The target is an amidohydrolase from Bacillota, or possibly one domain of it. Its binding site is mostly loop, with contributions from strands and a helix.

Target sequence: MVVYTNADFISLNEENLTYSVLVEDKGKIAYIGYNTPLCYRDAKVVDLEGKAVLPAVNDLIPVDCKDAGCAVLAVGESADFAVLDKNILKDPTASVEAVYLKGRDTSKSRFPFFHI

Starting nanobody (VHH): QVQLVESGGGLVQPGGSLRLSCAASGFTFRPIAEGWFRQDPGKEREFVAALIFNGRFTAYADSVKGRFTISRDNAKNTLYLQMNNPKPEDTAVYYCARLYLSIRGGQGYNEIYWGQGTQVTVSS

Here is the predicted structure of the unmutated complex.
């Protein structure tokens, strides 16, 4: 169980809400909101250093919700997300710094796969 | 070969209007963000306007809000910047850009494609 904090969590939900806290439990999102619930106060905390978070899927971050099903940051969804160095809604030159799959930081793999 | 080509730049009088176009070719996928930047000689390139997540979000620099409008024609694969009521400080080379993000093997990759730019000059 991990509490992720200090970031803009761009949920891509129907209301286009950006949250402040995401809790992962057993590879799934257990909570997303603006403040850490008291029931998680003893969980491990990861400070994302004022960065931004997008939902992620293998191979591509989705850009069209109508045709392929949207990745979303929501309770019950897999904790699959990308961490950006800055908020892409404010600066479209934002870069991916880390990728989490089921709450695991896969960017720190010993043998990273490079496409370019 | 992917390509972004800006057009529609030129000389405009203050209070007039100008529309910039950015034709995209060779791209297989839609970008996560597409937009306009501008650069004066001796200054850093600055953000102007963007469509993000297939137009789900629209962003403008404060200096152009209410005067400039970004839009897209999907059939022509062309991005536009409508510049209404331009001011002398809007004089710059305008670049269109596309941002692509991908995740492969648990790693994130991003690519930014730029056009060659089109000059906009607002007479003083």
């Amino acid at each position: 169980m991990v509490v992720y904090t200090n970031a803009d969590f761009i949920s891509l939900n129907e209301e286009n809400l950006t949250y402040s806290v995401l809790v992962e439990d057993k590879g799934k999102i257990a909570y997303i909101g603006y403040n850490t619930p008291l029931c998680y106060r003893d969980a491990k905390v990861v400070d994302l250093e004022g960065k931004a978070v997008l939902p992620a899927v293998n191979d591509l971050i989705p850009v069209d919700c109508k045709d392929a099903g949207c990745a979303v940051l929501a309770v019950g969804e897999s904790a699959d997300f990308a961490v950006l160095d800055k908020n892409i809604l404010k600066d479209p030159t934002a870069s991916v710094e880390a990728v989490y799959l089921k709450g695991r930081d896969t960017s720190k793999s010993r043998f990273p796969f490079f496409h370019i | 070969q992917v390509q972004l080509v800006e057009s529609g730049g030129g000389l405009v009088q203050p209070g007039g209007s100008l529309r910039l176009s950015c034709a995209a070719s060779g791209f297989t996928f839609r970008p996560i963000a597409e937009g306009w930047f501008r650069q004066d000689p001796g200054k850093e390139r600055e953000f102007v306007a963007a469509l993000i997540f297939n137009g789900r979000f629209t962003a403008y620099a404060d200096s152009v809000k209410g005067r400039f409008t970004i839009s897209r024609d999907n059939a022509k694969n062309t991005l536009y910047l409508q510049m209404n009521n331009p001011k002398p400080e809007d004089t710059a080379v305008y670049y269109c850009a596309r941002l692509y993000l991908s995740i492969r093997g648990g790693q994130g990759y991003n690519e930014i494609y730029w056009g060659q730019g089109t000059q906009v000059t607002v007479s003083s």

Numbering runs sequentially along each chain, not by an antibody scheme. All structures and outcomes here are model predictions, plausible but untested by experiment.

At the start, the binder's CDR2 covers target L12, N16 and L89, its CDR3 lies against target I61, V96 and V99, and its framework residues F37 and F47 meet target T93 and P92. Each variant makes one swap in the baseline, the best binder so far.

If the binder undergoes I32V, its complex with the target is predicted to form more readily. In CDR1, isoleucine rests against target I61 and I88, whereas valine meets target V63. The shorter branched side chain may settle more easily into this hydrophobic patch. V32 joins the baseline.

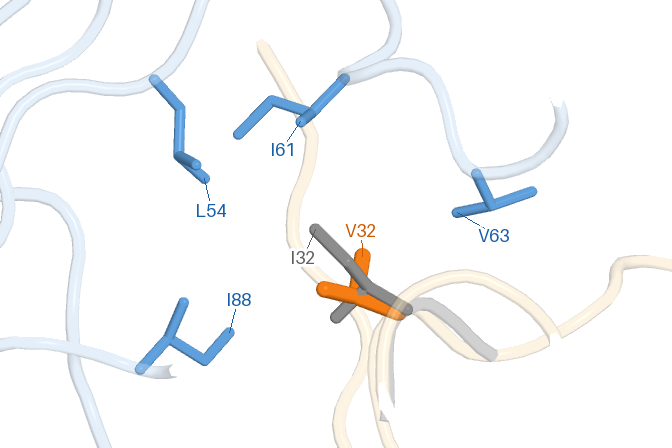
I32V beside target I61, V63 and I88, with the old side chain gray, the new one orange and target residues blue. In every panel, a dashed line is a polar contact in that particular model; the description keeps to bonds found in a majority of the models.

The binder with R56Y is a far weaker predicted hit than the baseline. This CDR2 arginine hydrogen bonds to target N16 and to the backbone of target L12 and N13. With tyrosine, the model cannot place the binder reliably, plausibly because a rigid ring and hydroxyl cannot reproduce arginine's spread of donors.

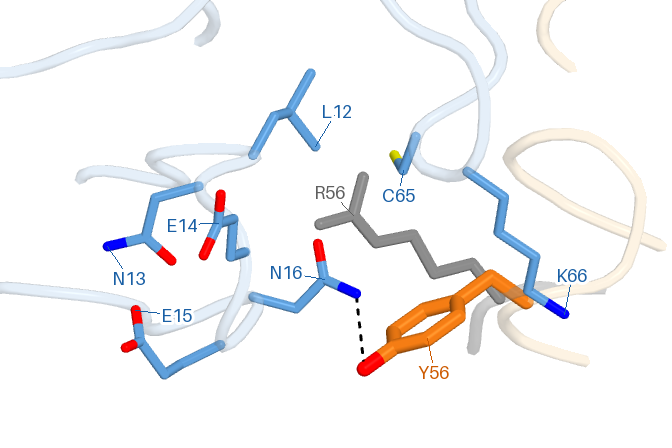
R56Y with target L12, N13 and N16.

The N54Y variant's engagement with the target likely fades. Asparagine in CDR2 hydrogen bonds to target D64. Tyrosine instead leans on target P62 and V63, while binder V32 loses its own contact with V63. The new packing appears not to repay those losses.

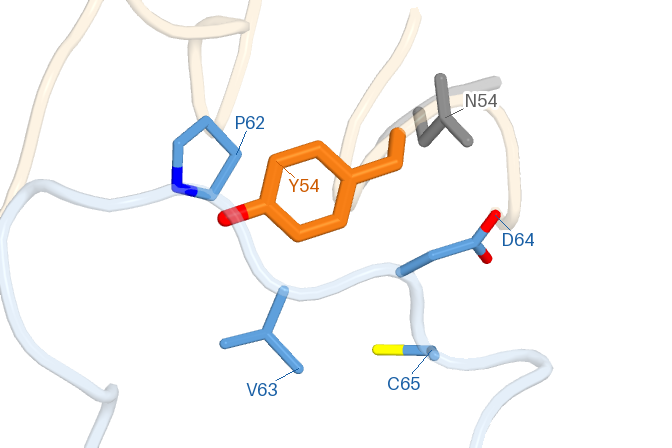
N54Y with target P62, V63 and D64.

Our calculations indicate that L99I favors complex formation. In the baseline, this CDR3 leucine touches target I88. Isoleucine lies against target P92 and T93, and binder V32 picks up I88, although binder I103 leaves target A56. Branching nearer the backbone may suit this target loop better. I99 is carried forward.

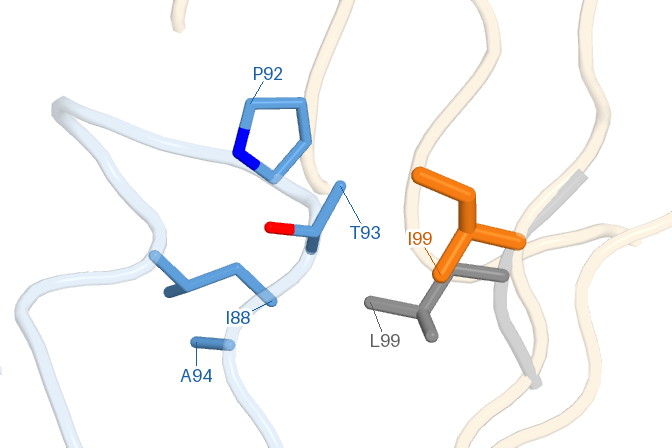
L99I with target I88, P92 and T93.

Once N110W is introduced, the nanobody is expected to bind far more weakly. The CDR3 asparagine hydrogen bonds to the backbone of target A94 and touches target S95. Tryptophan leaves no dependable binding arrangement, suggesting that a bulky ring is a poor match for this polar edge.

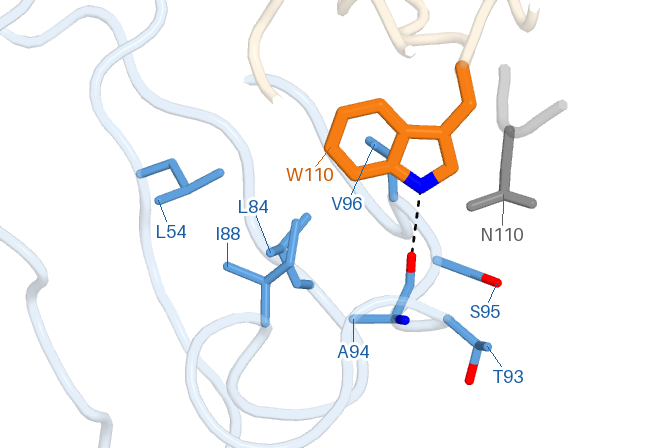
N110W with target T93, A94, S95 and V96.

With A50F, the complex is predicted to form less readily. Both side chains at this CDR2 position touch target P92. Binder N110 gains a hydrogen bond to the backbone of target V96, but binder F57 and I99 lose target L12 and T93, respectively. The larger ring may push nearby surfaces apart.

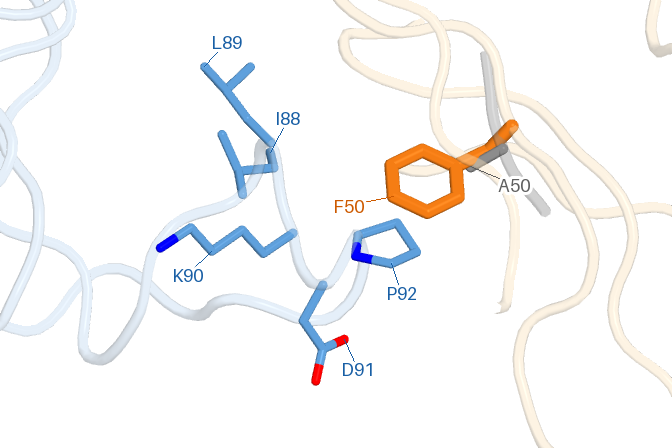
A50F with the target stretch from I88 to P92.

The binder with F57Y is a weaker computed hit than the baseline. Either ring in CDR2 sits against target L12, N16 and L89, so the contacts do not explain the drop.

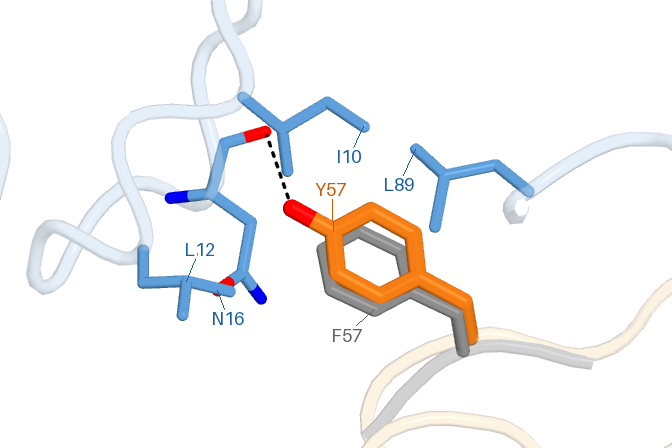
F57Y with target L12, N16 and L89.

The N110K variant's engagement likely intensifies. Where asparagine bonds to the backbone of target A94, lysine hydrogen bonds to the backbone of target T93 and to target S95. Its long, flexible chain probably brings the amino group within easy reach of these acceptors. K110 enters the baseline alongside V32 and I99.

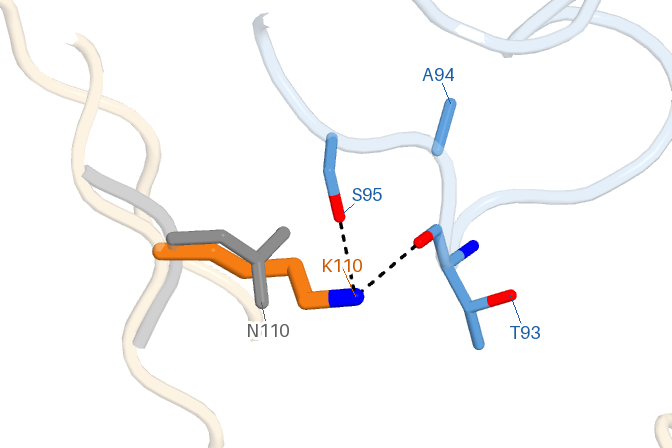
N110K with target T93, A94 and S95.

By our calculations, G108A disfavors complex formation. The CDR3 glycine only grazes target V96, and alanine makes fuller contact. Binder F53 also gains target V63, while binder I103 loses target D59. The methyl group may restrict a loop shape that glycine allows.

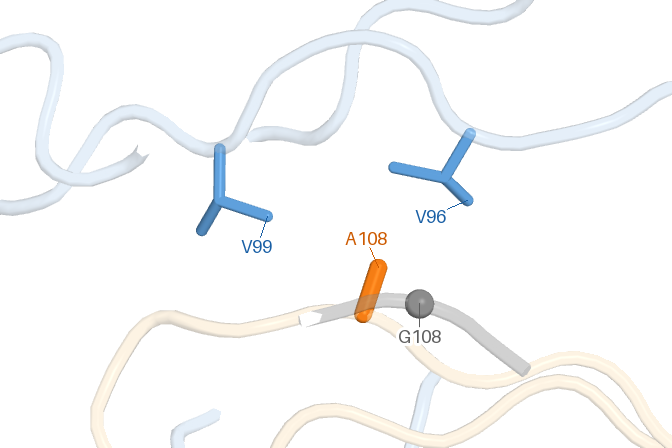
G108A with target V96 and V99.

Once G108S is introduced, modelled binding weakens. Serine goes beyond glycine's glancing contact, resting on target V96 and hydrogen bonding to its backbone. These gains do not account for the result, which again hints that backbone freedom matters here.

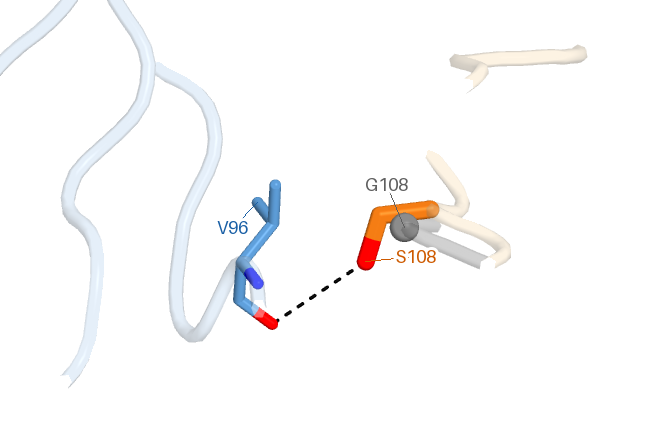
G108S with target V96.

If the binder undergoes N54F, the complex is expected to form less readily. The CDR2 hydrogen bond to target D64 gives way to ring contact with target P62. Binder G106, Q107 and K110 add contacts with target T106, S107 and S95, respectively, while binder I103 loses target D59. Both aromatic swaps give up the D64 bond, making its loss a plausible shared cause.

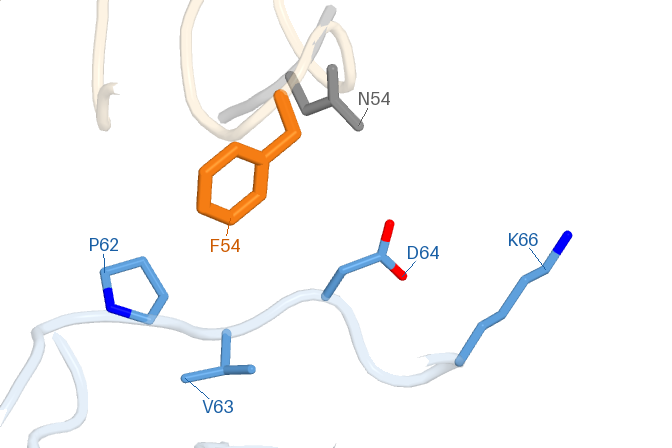
N54F with target P62, V63 and D64.

The binder with K110R is a far weaker predicted hit than the baseline. Lysine's bonds to target T93 and S95 disappear, and the nanobody docks differently. Arginine lies at the target's C-terminal tail, touching F111 and H115 and bonding to the backbone of P112, F113 and H115. Positive charge alone therefore seems insufficient, and the broad guanidinium group may fit the original site poorly.

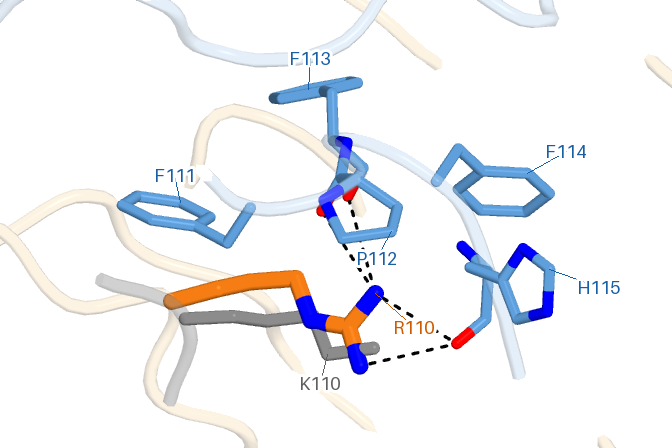
K110R near target F111 to H115, with the old binder laid onto the new pose.

The I103S variant's engagement likely fades. This CDR3 isoleucine sits against target D59, I61 and V99. Serine keeps V99 and hydrogen bonds to the backbone of target D59 and L60, but lets go of I61. Binder G106 and K110 also gain contacts with target T106 and S95. The added bonds apparently cannot replace isoleucine's hydrophobic fit.

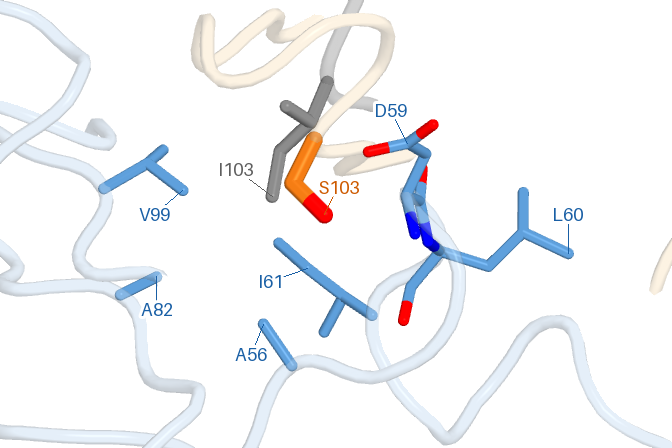
I103S with target D59, L60, I61 and V99.

Our calculations indicate that G108Y disfavors complex formation. Where glycine just brushes target V96, tyrosine stretches along target V96, E97, A98 and V99 and bonds to the V99 backbone. Small, polar and aromatic replacements all add contact yet fare worse, consistent with CDR3 needing glycine's flexibility.

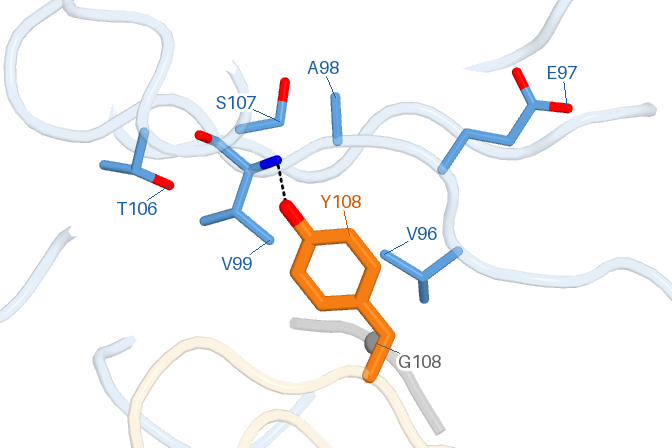
G108Y with the target stretch from V96 to V99.

Once I103M is introduced, the nanobody is predicted to be a weaker binder. Methionine retains target I61 and V99 and reaches target A56 and N58, while packing against target D59 becomes a bond between backbones. The wider reach does not explain the decline. Like serine, methionine lacks isoleucine's beta branch, which may help shape CDR3.

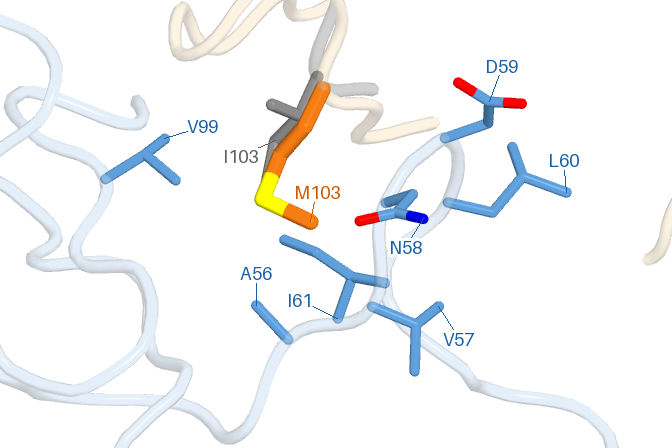
I103M with target A56, N58, D59, I61 and V99.

With F53P, the modelled complex forms far less readily. The CDR2 phenylalanine nestles among target L12, L54, I88 and L89. Proline holds no consistent contact, and the binder adopts another orientation. Removing the ring probably takes away a hydrophobic anchor, and proline may also distort the loop.

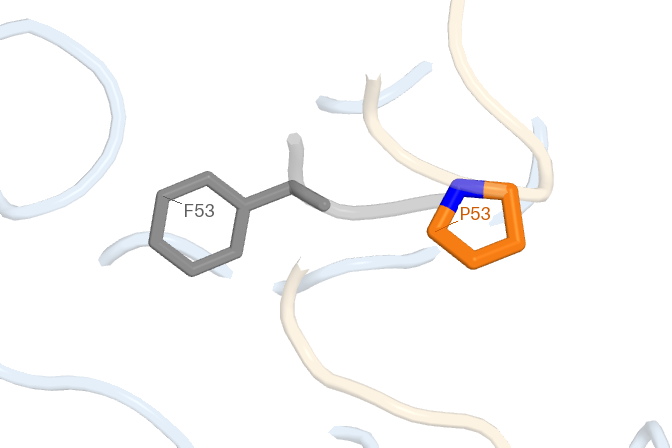
F53P with the old binder laid onto the new pose and no target residue close enough to draw.

The binder with L101Y is a weaker computed hit than the baseline. Leucine in CDR3 touches target I61 and V96. Tyrosine keeps both, adds target L54, L84, I88 and A94, and bonds to the A94 backbone. Binder G106, Q107 and K110 gain contacts too. The contacts give no clear reason for the loss, though a larger, more polar side chain could be costly in this greasy patch.

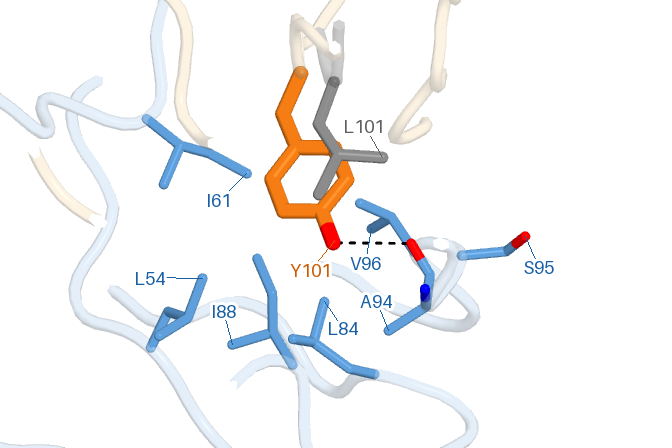
L101Y with target L54, I61, L84, I88, A94 and V96.

The A33L variant's engagement likely fades sharply. Alanine in CDR1 scarcely reaches target P92, whereas leucine rests against it. Binder V32, F37 and A50 lose target I88, T93 and P92, respectively, while binder F29, F53 and I103 gain target L60, V63 and A56. Leucine may act as a wedge, holding the P92 loop away from its usual partners.

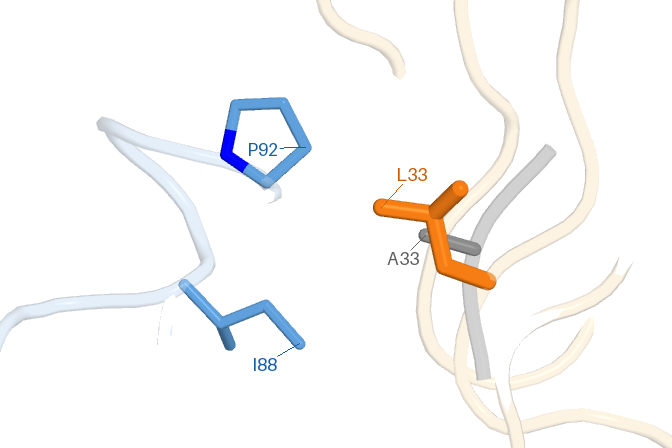
A33L with target I88 and P92.

Our calculations indicate that R30K is roughly neutral toward complex formation. Both CDR1 side chains touch target D64, and lysine adds a salt bridge to it. The cost of shedding water from the charges may offset their attraction. The baseline keeps R30.

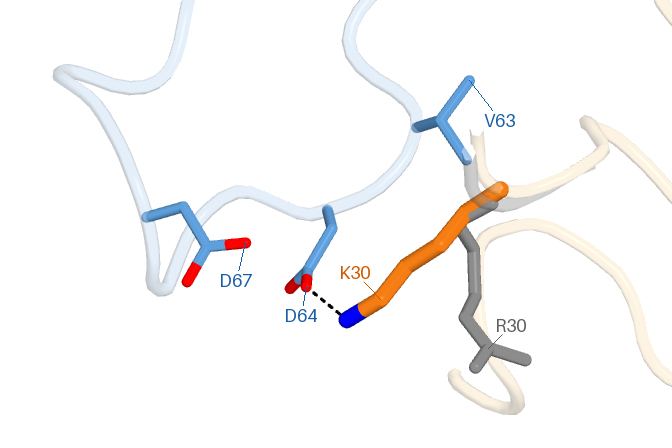
R30K with target V63, D64 and D67.

The best design overall carries I32V, L99I and N110K. It is predicted to bind far better than the starting nanobody, and its interface is modelled with confidence.

Final sequence: QVQLVESGGGLVQPGGSLRLSCAASGFTFRPVAEGWFRQDPGKEREFVAALIFNGRFTAYADSVKGRFTISRDNAKNTLYLQMNNPKPEDTAVYYCARIYLSIRGGQGYKEIYWGQGTQVTVSS

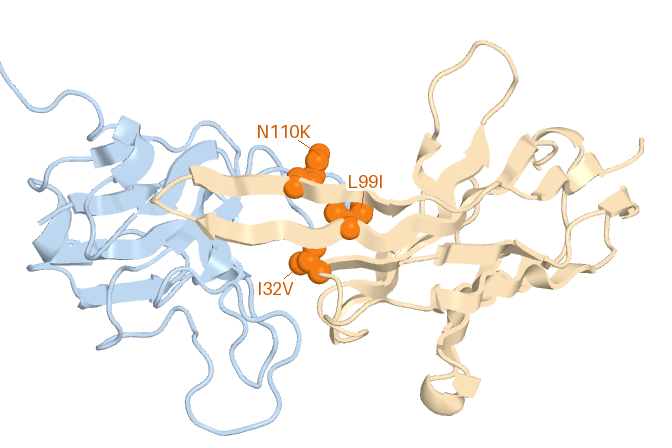
The whole final complex, with the target pale blue, the binder pale orange and the side chains that differ from the start as orange spheres.

Against this target, the predictions favor a closely fitted hydrophobic center bordered by specific hydrogen bonds. In the center, binder F53 supplies a ring for target L12, L54, I88 and L89, with phenylalanine preferred to tyrosine nearby at binder position 57. Branched aliphatic residues suit the rest: binder V32 against target V63 and I88, I99 against target P92 and T93, and L101 and I103 around target I61.

At the border, the predictions favor binder R56 for target N16 and the L12 and N13 backbone, binder N54 for target D64, and binder K110 for target T93 and S95. Either arginine or lysine serves at binder position 30. Near target P92 and T93, where the framework rings F47 and F37 sit, binder A33 and A50 are best left small, and binder position 108 is best left as glycine.

The predictions argue against putting aromatic rings in place of the border's hydrogen bonders, proline at binder position 53, or arginine at 110. They also discourage adding bulk simply to touch more of the target, since the gains here come from modest changes in length, branching and donor placement.